Researcher: How does a binder grip a greasy patch of helix bordered by acidic side chains? That is the problem posed by this site on a carrier domain-containing protein from Agathobacter rectalis.

The target sequence is: MSREDVLKKVINIYSDIVEENTGERPIVEENTVISREDGFDSLGIVDFFVAVEEECGVDLEDSIVQIREASVIENLVDIIYGRILG

The starting minibinder is: MEEEEARALFELLARIGEILDQLPDDEIERRYGSREELKKSAEDELEELAEENPDKITERDLRKIELLRQLLGDKNLKEIVERLYEKIRRRREQ

Predicted structure:
């Protein structure tokens, strides 16, 4: 699975979660700032984590805090892709 | 518990965790009486939910509960989440 494949999956999963929580689907790119106020709160982060593990076939282990601390979509991709390469 | 009941549990855990983590004590006292009263009320509701519906939790829910445990900053909520996780895990092993 390439980094570009991971990026596409991350964008789709993140967009689904924000849409579910806000009613509107965001336009998301690699440099998009992550907003906990718009739907990526504690539940959104947990849902994201599980969905990524399922769709990417990766065990993210104890990365939930790193994912919570991510500032932009690129950070999420790097964490997840790093685990795939691991 | 059914999916809607499990989601309510997760939303309560997440909401309480964020309130305790983000609001200053004087705001918590103003809105909820005290940090300890808020924690005690939440603990009682979570314990009641955990004891009434352990049989309906899915494998996916177990993963979510473990992740919430890792995110919660308050030790008392973390302990209750740990008890819920252990009760559900034992059910799944049977």
């Amino acid at each position: 699975m390439s980094r570009e494949d991971v990026l596409k999956k991350v964008i789709n999963i993140y967009s689904d979660i924000v849409e579910e929580n806000t009613g509107e689907r965001p336009i998301v790119e690699e440099n998009t700032v992550i907003s906990r106020e718009d739907g990526f709160d504690s539940l959104g982060i947990v849902d994201f984590f599980v969905a990524v593990e399922e769709e990417c076939g990766v065990d993210l282990e104890d990365s939930i805090v790193q994912i919570r601390e991510a500032s932009v979509i690129e950070n999420l991709v790097d964490i997840i892709y790093g685990r795939i390469l691991g | 518990m059914e999916e809607e009941e499990a989601r309510a549990l997760f939303e309560l855990l997440a909401r309480i965790g964020e309130i305790l983590d983000q609001l200053p004590d004087d705001e918590i006292e103003r809105r909820y009486g005290s940090r300890e009263e808020l924690k005690k009320s939440a603990e009682d509701e979570l314990e009641e939910l955990a004891e009434e519906n352990p049989d309906k939790i899915t494998e996916r829910d177990l993963r979510k509960i473990e992740l919430l445990r890792q995110l919660l900053g308050d030790k008392n909520l973390k302990e209750i989440v740990e008890r819920l996780y252990e009760k559900i895990r034992r059910r799944r092993e049977q």

Modeller: Binder helix 4 lays leucines against target V46, F49 and I64, with basic residues reaching target D47, E53 and E54. Binder helix 1 covers target L43. All structures and binding effects here are a model's predictions, plausible but unmeasured.

Researcher: Take L12->A/Q70->L. Binder L12 has no steady target contact, and Q70 rests on target I64. Would the complex be more or less stable?

Modeller: About equally stable, by prediction. A12 stays clear of the target, while L70 keeps I64 and adds target E61, which binder R63 also reaches. The extra contact brings no evident benefit, so the start remains the reference.

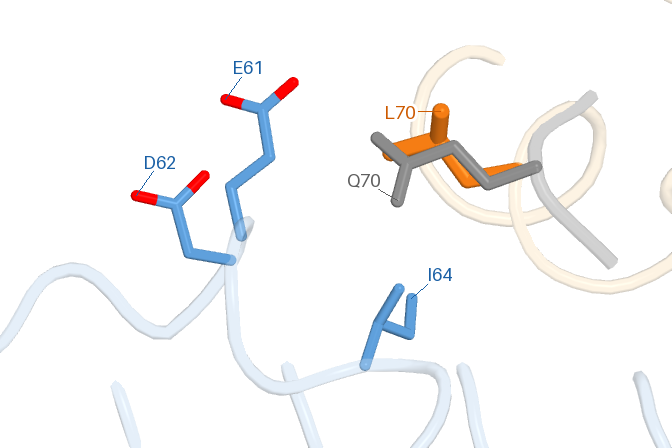
Q70->L near target E61, D62 and I64, with the old side chain gray, the new one orange and target residues blue. The close-ups each come from a single predicted structure, whose polar contacts are dashed; only those that persist from model to model count as bonds in the text.

Researcher: Is L67->M/L71->W harmful or helpful? L67 sits on target V46, F49 and I64, and L71 on target S42, I64 and R68.

Modeller: Neither; it is modelled as roughly neutral. M67 adds target L60. W71 leaves I64 but spreads onto target R36, I45, F49 and I67, keeping the backbone hydrogen bond to R68. There seems to be room for bulk, but no reward for it.

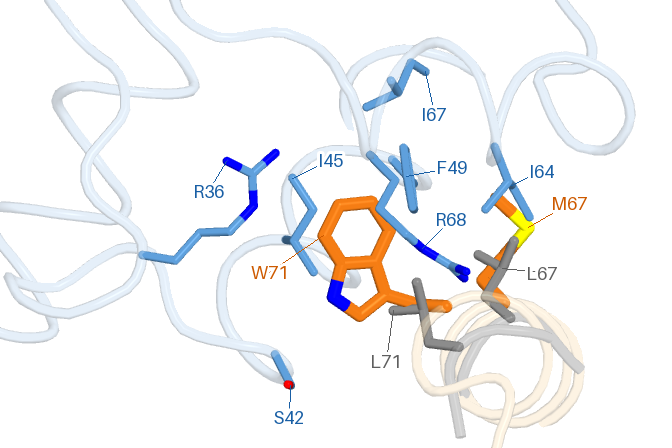
L67->M/L71->W among target R36, S42, I45, F49, I64, I67 and R68.

Researcher: Binder R63 forms a salt bridge with target E53. True or false: R63->S changes binding very little.

Modeller: False; predicted binding deteriorates sharply, and the binder has no reliable placement. Serine is short and uncharged, so this position probably needs a positive charge that can reach the acidic border.

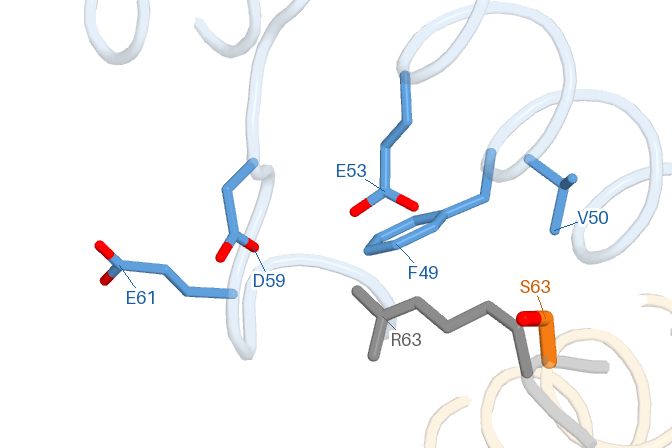
R63->S laid onto the reference pose, near target E53, D59 and E61.

Researcher: Would the binder bind better or worse after E18->R/L67->K? E18 has no steady target contact, while L67 lies on the hydrophobic patch.

Modeller: Worse, the prediction suggests, with no dependable pose. Burying lysine's charge against target V46 and F49 is a plausible cost, though the charge reversal at binder position 18 may contribute.

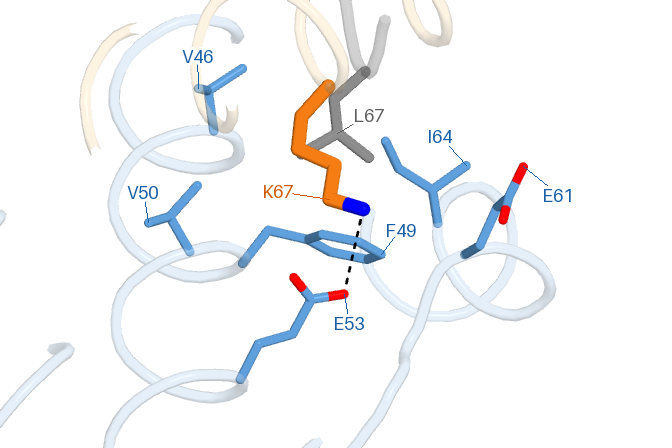
L67->K beside target V46, F49 and I64.

Researcher: Should A14->L/R60->W be considered a gain-of-binding variant? A14 grazes target L43, and R60 lies across target V50 and E54, pairing with E54's charge.

Modeller: No, it is predicted to lose heavily, and its pose is uncertain. Tryptophan cannot form that salt bridge, and leucine may crowd L43. Either could be responsible.

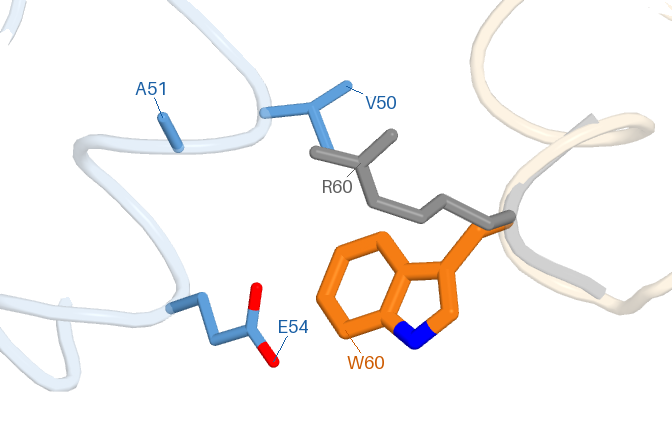
R60->W near target V50, A51 and E54.

Researcher: Binder Q22 makes no lasting contact with the target. With Q22->Y, would the complex be more or less stable?

Modeller: About as stable, in the model. The tyrosine only brushes target R36, probably too lightly to matter.

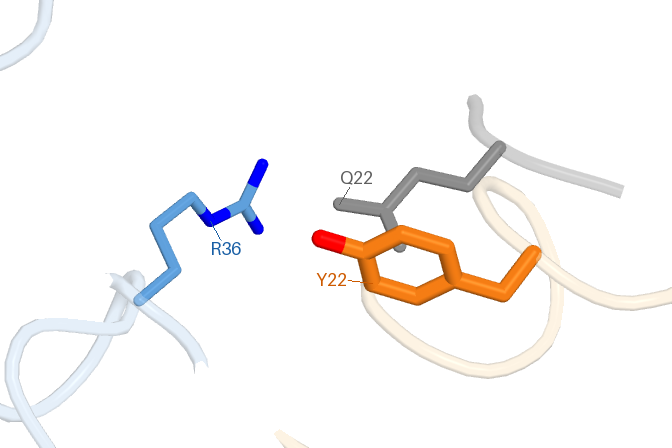
Q22->Y beside target R36.

Researcher: Is E18->W/K64->I helpful or harmful? E18 is free of the target, while K64 rests on target V46 and pairs with target D47.

Modeller: Harmful, as computed, and no clear pose emerges. Isoleucine's branched shape may suit this helical position poorly, or tryptophan may be too bulky. The lost salt bridge need not be the cause.

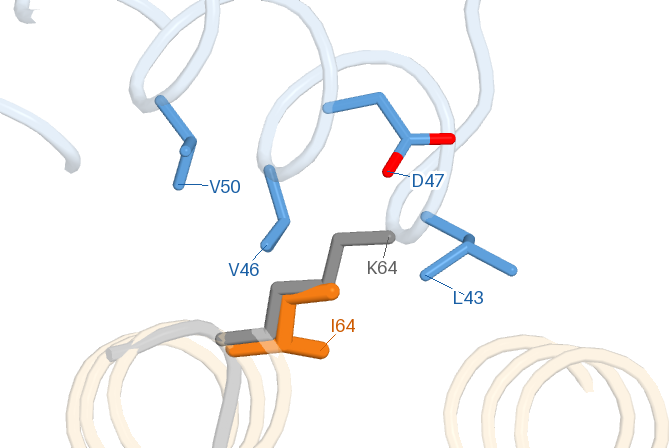
K64->I near target L43, V46, D47 and V50.

Researcher: E18->Y/L67->I alters that same free glutamate and the leucine on target V46, F49 and I64. True or false: binding changes very little.

Modeller: True, by prediction. Y18 finds no steady partner, and I67 keeps V46 and F49 while losing I64. Binder A14 settles onto target L43, and L71 leaves target S42. Position 67 appears to accept various hydrophobic shapes.

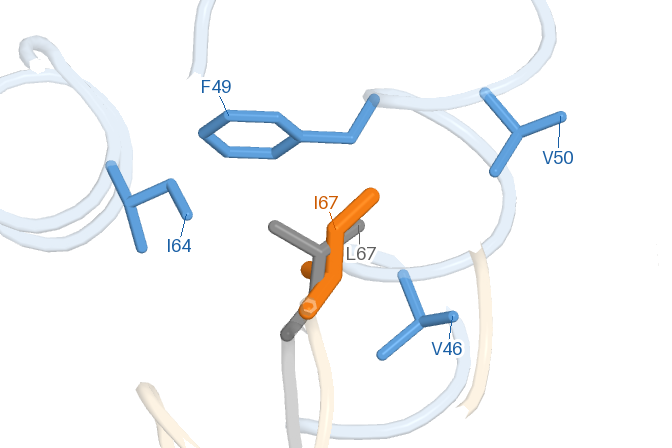
L67->I against target V46, F49, V50 and I64.

Researcher: Better or worse after R60->N/L67->M? The arginine holds target V50 and E54, and the leucine covers the patch.

Modeller: Worse, apparently, and the model cannot place the binder reliably. M67 is tolerated alongside W71, so suspicion falls on N60, which lacks arginine's reach and charge.

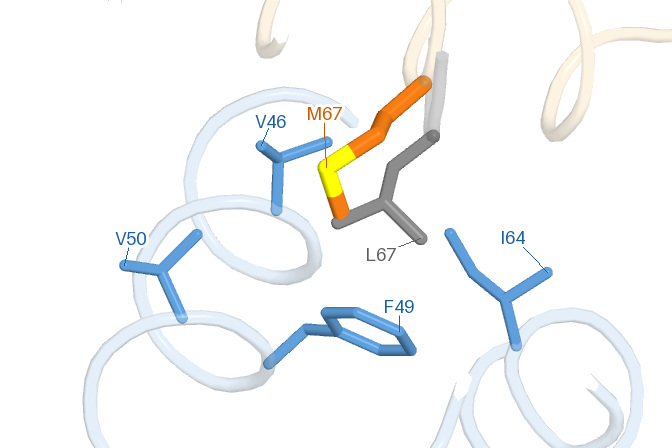
L67->M near target V46, F49, V50 and I64.

Researcher: Does R63->N/L68->K gain binding? R63 pairs with target E53, and binder L68 touches target V46.

Modeller: No, the expected loss is large, with no trustworthy pose. Removing the charge at 63 could be enough, as with serine. Lysine against V46 may add a penalty, but that is not isolated.

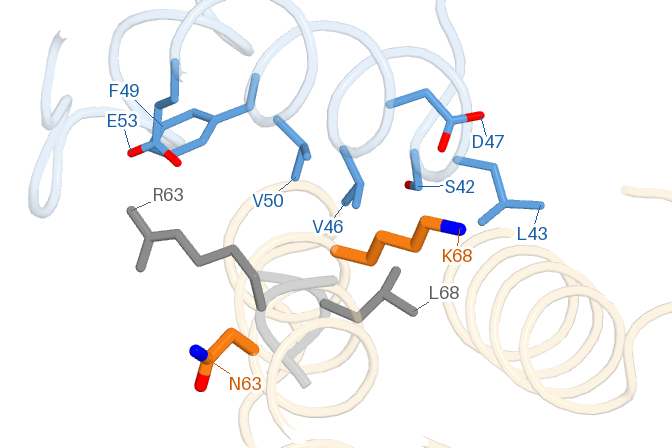
R63->N/L68->K laid onto the reference pose, near target L43, V46 and E53.

Researcher: Binder G73 lies in a loop, without steady target contact. Would G73->K make the complex more or less stable?

Modeller: Much more stable, by prediction, and this becomes the reference. K73 has no steady contact either. Binder L68 gains target S42 and E11 loses target L43, which hardly explains so large an effect. Lysine might restrain the loop or attract the acidic target from a distance.

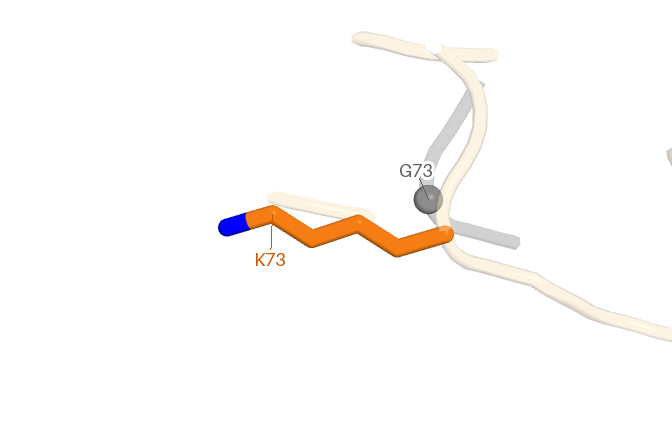
G73->K, with no target residue close enough to draw.

Researcher: Is L72->S harmful or helpful? That neighbouring loop leucine has no regular contact with the target.

Modeller: Harmful, in the model. Serine makes none either, so contacts offer no explanation. Perhaps leucine supports the binder's own fold at the end of helix 4.

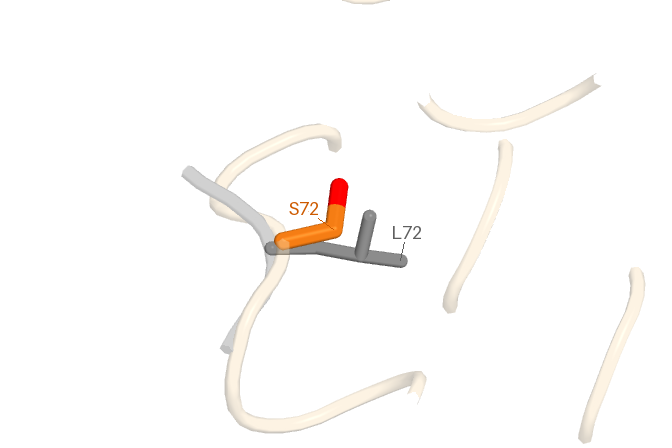
L72->S, with no target residue near enough to show.

Researcher: In this reference, A14 skims target S42, and L68 covers target S42, L43 and V46. True or false: A14->V/L68->F changes binding very little.

Modeller: False; computed binding deteriorates. V14 reaches L43, but F68 keeps only V46. Binder L67 also loses V46, and L71 loses S42. The larger side chains may prop the helices away from the patch.

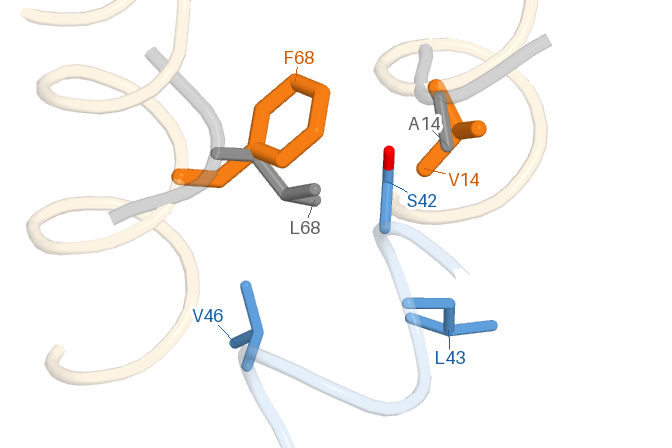
A14->V/L68->F near target S42, L43 and V46.

Researcher: Would binding be better or worse after E52->K/N76->G? Neither residue, in binder helices 3 and 5, steadily touches the target.

Modeller: Better, by prediction, so both join K73 in the reference. The new residues also stay off the interface. Added positive charge may suit the acidic target, or glycine may ease the turn into helix 5, but their effects cannot be separated.

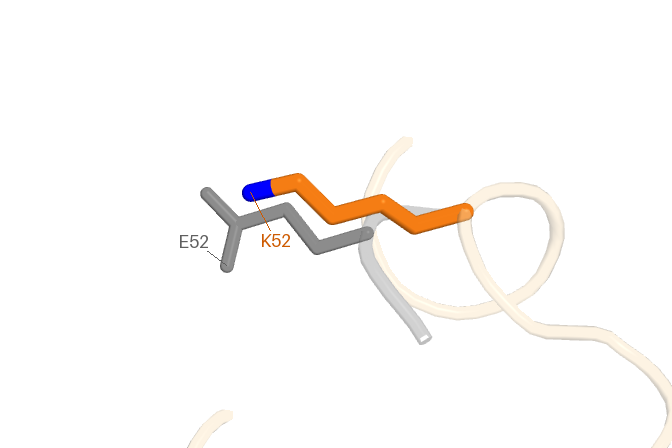
E52->K, with no target residue within drawing range.

Researcher: Should R63->K/K64->M count as a gain of binding? R63 now pairs with target E53 and D59, and K64 holds target V46 and D47.

Modeller: Yes, it gains predicted binding and becomes the reference. K63 keeps only E53, and M64 keeps only V46. Binder R7 gains target L43, R60 packs less on target E54, and E18 hydrogen-bonds to target S42's backbone, despite nearing acidic D41. Improved packing may outweigh the lost salt bridges, though neither substitution can take the credit alone.

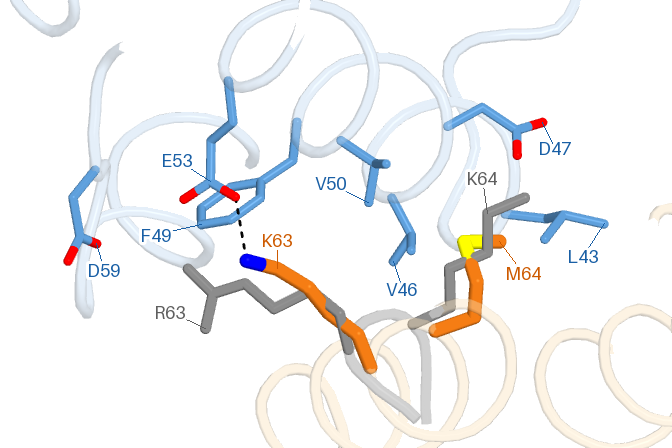
R63->K/K64->M near target V46, D47, E53 and D59.

Researcher: Consider E18->D/M64->K. E18 rests on target S42 near D41, hydrogen-bonding to the serine's side chain and backbone, and M64 lies on target V46. More or less stable?

Modeller: Less stable, as modelled, even though K64 regains the salt bridge to target D47 and adds V50. D18 keeps one hydrogen bond to S42 but loses the backbone bond and the packing, while remaining near D41. Aspartate may simply be too short.

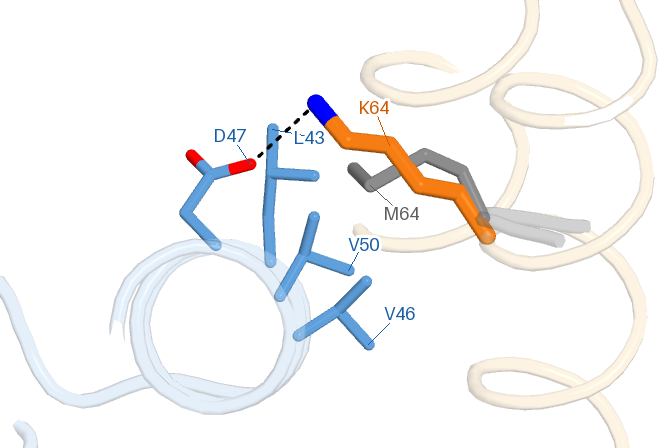
M64->K near target L43, V46, D47 and V50.

Researcher: Is E18->D/R69->A helpful or harmful? E18 has that same hold on target S42, and binder R69 has no steady target contact.

Modeller: Harmful, by prediction. D18 loses the same contacts, A69 makes none, and binder L68 slips off S42. Both aspartate variants fare worse, which points to the shortened side chain, although each carries a second substitution.

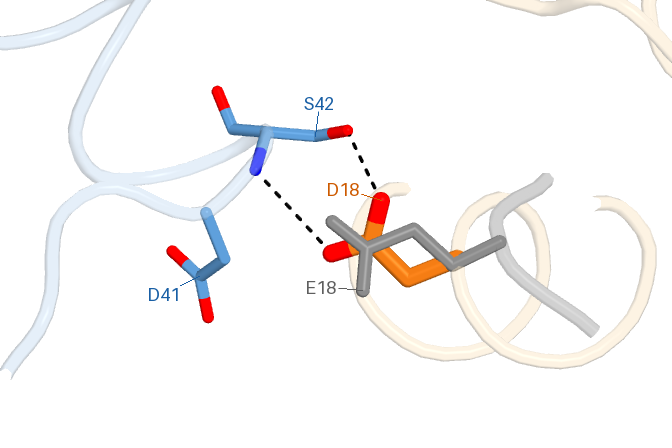
E18->D beside target D41 and S42.

Researcher: Which design is best overall, and what does this target want?

Modeller: The best carries E52->K/R63->K/K64->M/G73->K/N76->G. It is predicted to bind far better than the start, with a confidently modelled interface.

Its sequence is: MEEEEARALFELLARIGEILDQLPDDEIERRYGSREELKKSAEDELEELAEKNPDKITERDLKMIELLRQLLKDKGLKEIVERLYEKIRRRREQ

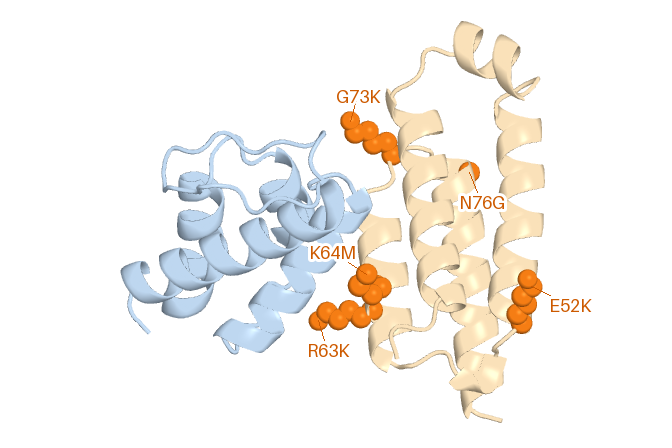
The whole final complex, with the target pale blue, the binder pale orange and side chains that differ from the start as orange spheres.

Modeller: The predictions favor a hydrophobic centre, with binder M64, L67, L68 and L71 covering target V46, F49, S42 and I64, and F10 on target L43. Around it they favor long basic side chains at binder positions 60 and 63, facing target E54 and E53, while R7 pairs with target D47. In this design, glutamate at 18 seems to have the right reach for target S42. Away from the interface, they favor lysine at 73, leucine at 72, and K52 together with G76.

They argue against removing the charge at 63 or the leucine at 72. Less certainly, because those substitutions come in pairs, they disfavor losing R60, putting lysine at 67 or 68, enlarging 14 or 68, and shortening E18. More contacts or salt bridges do not by themselves mean better predicted binding.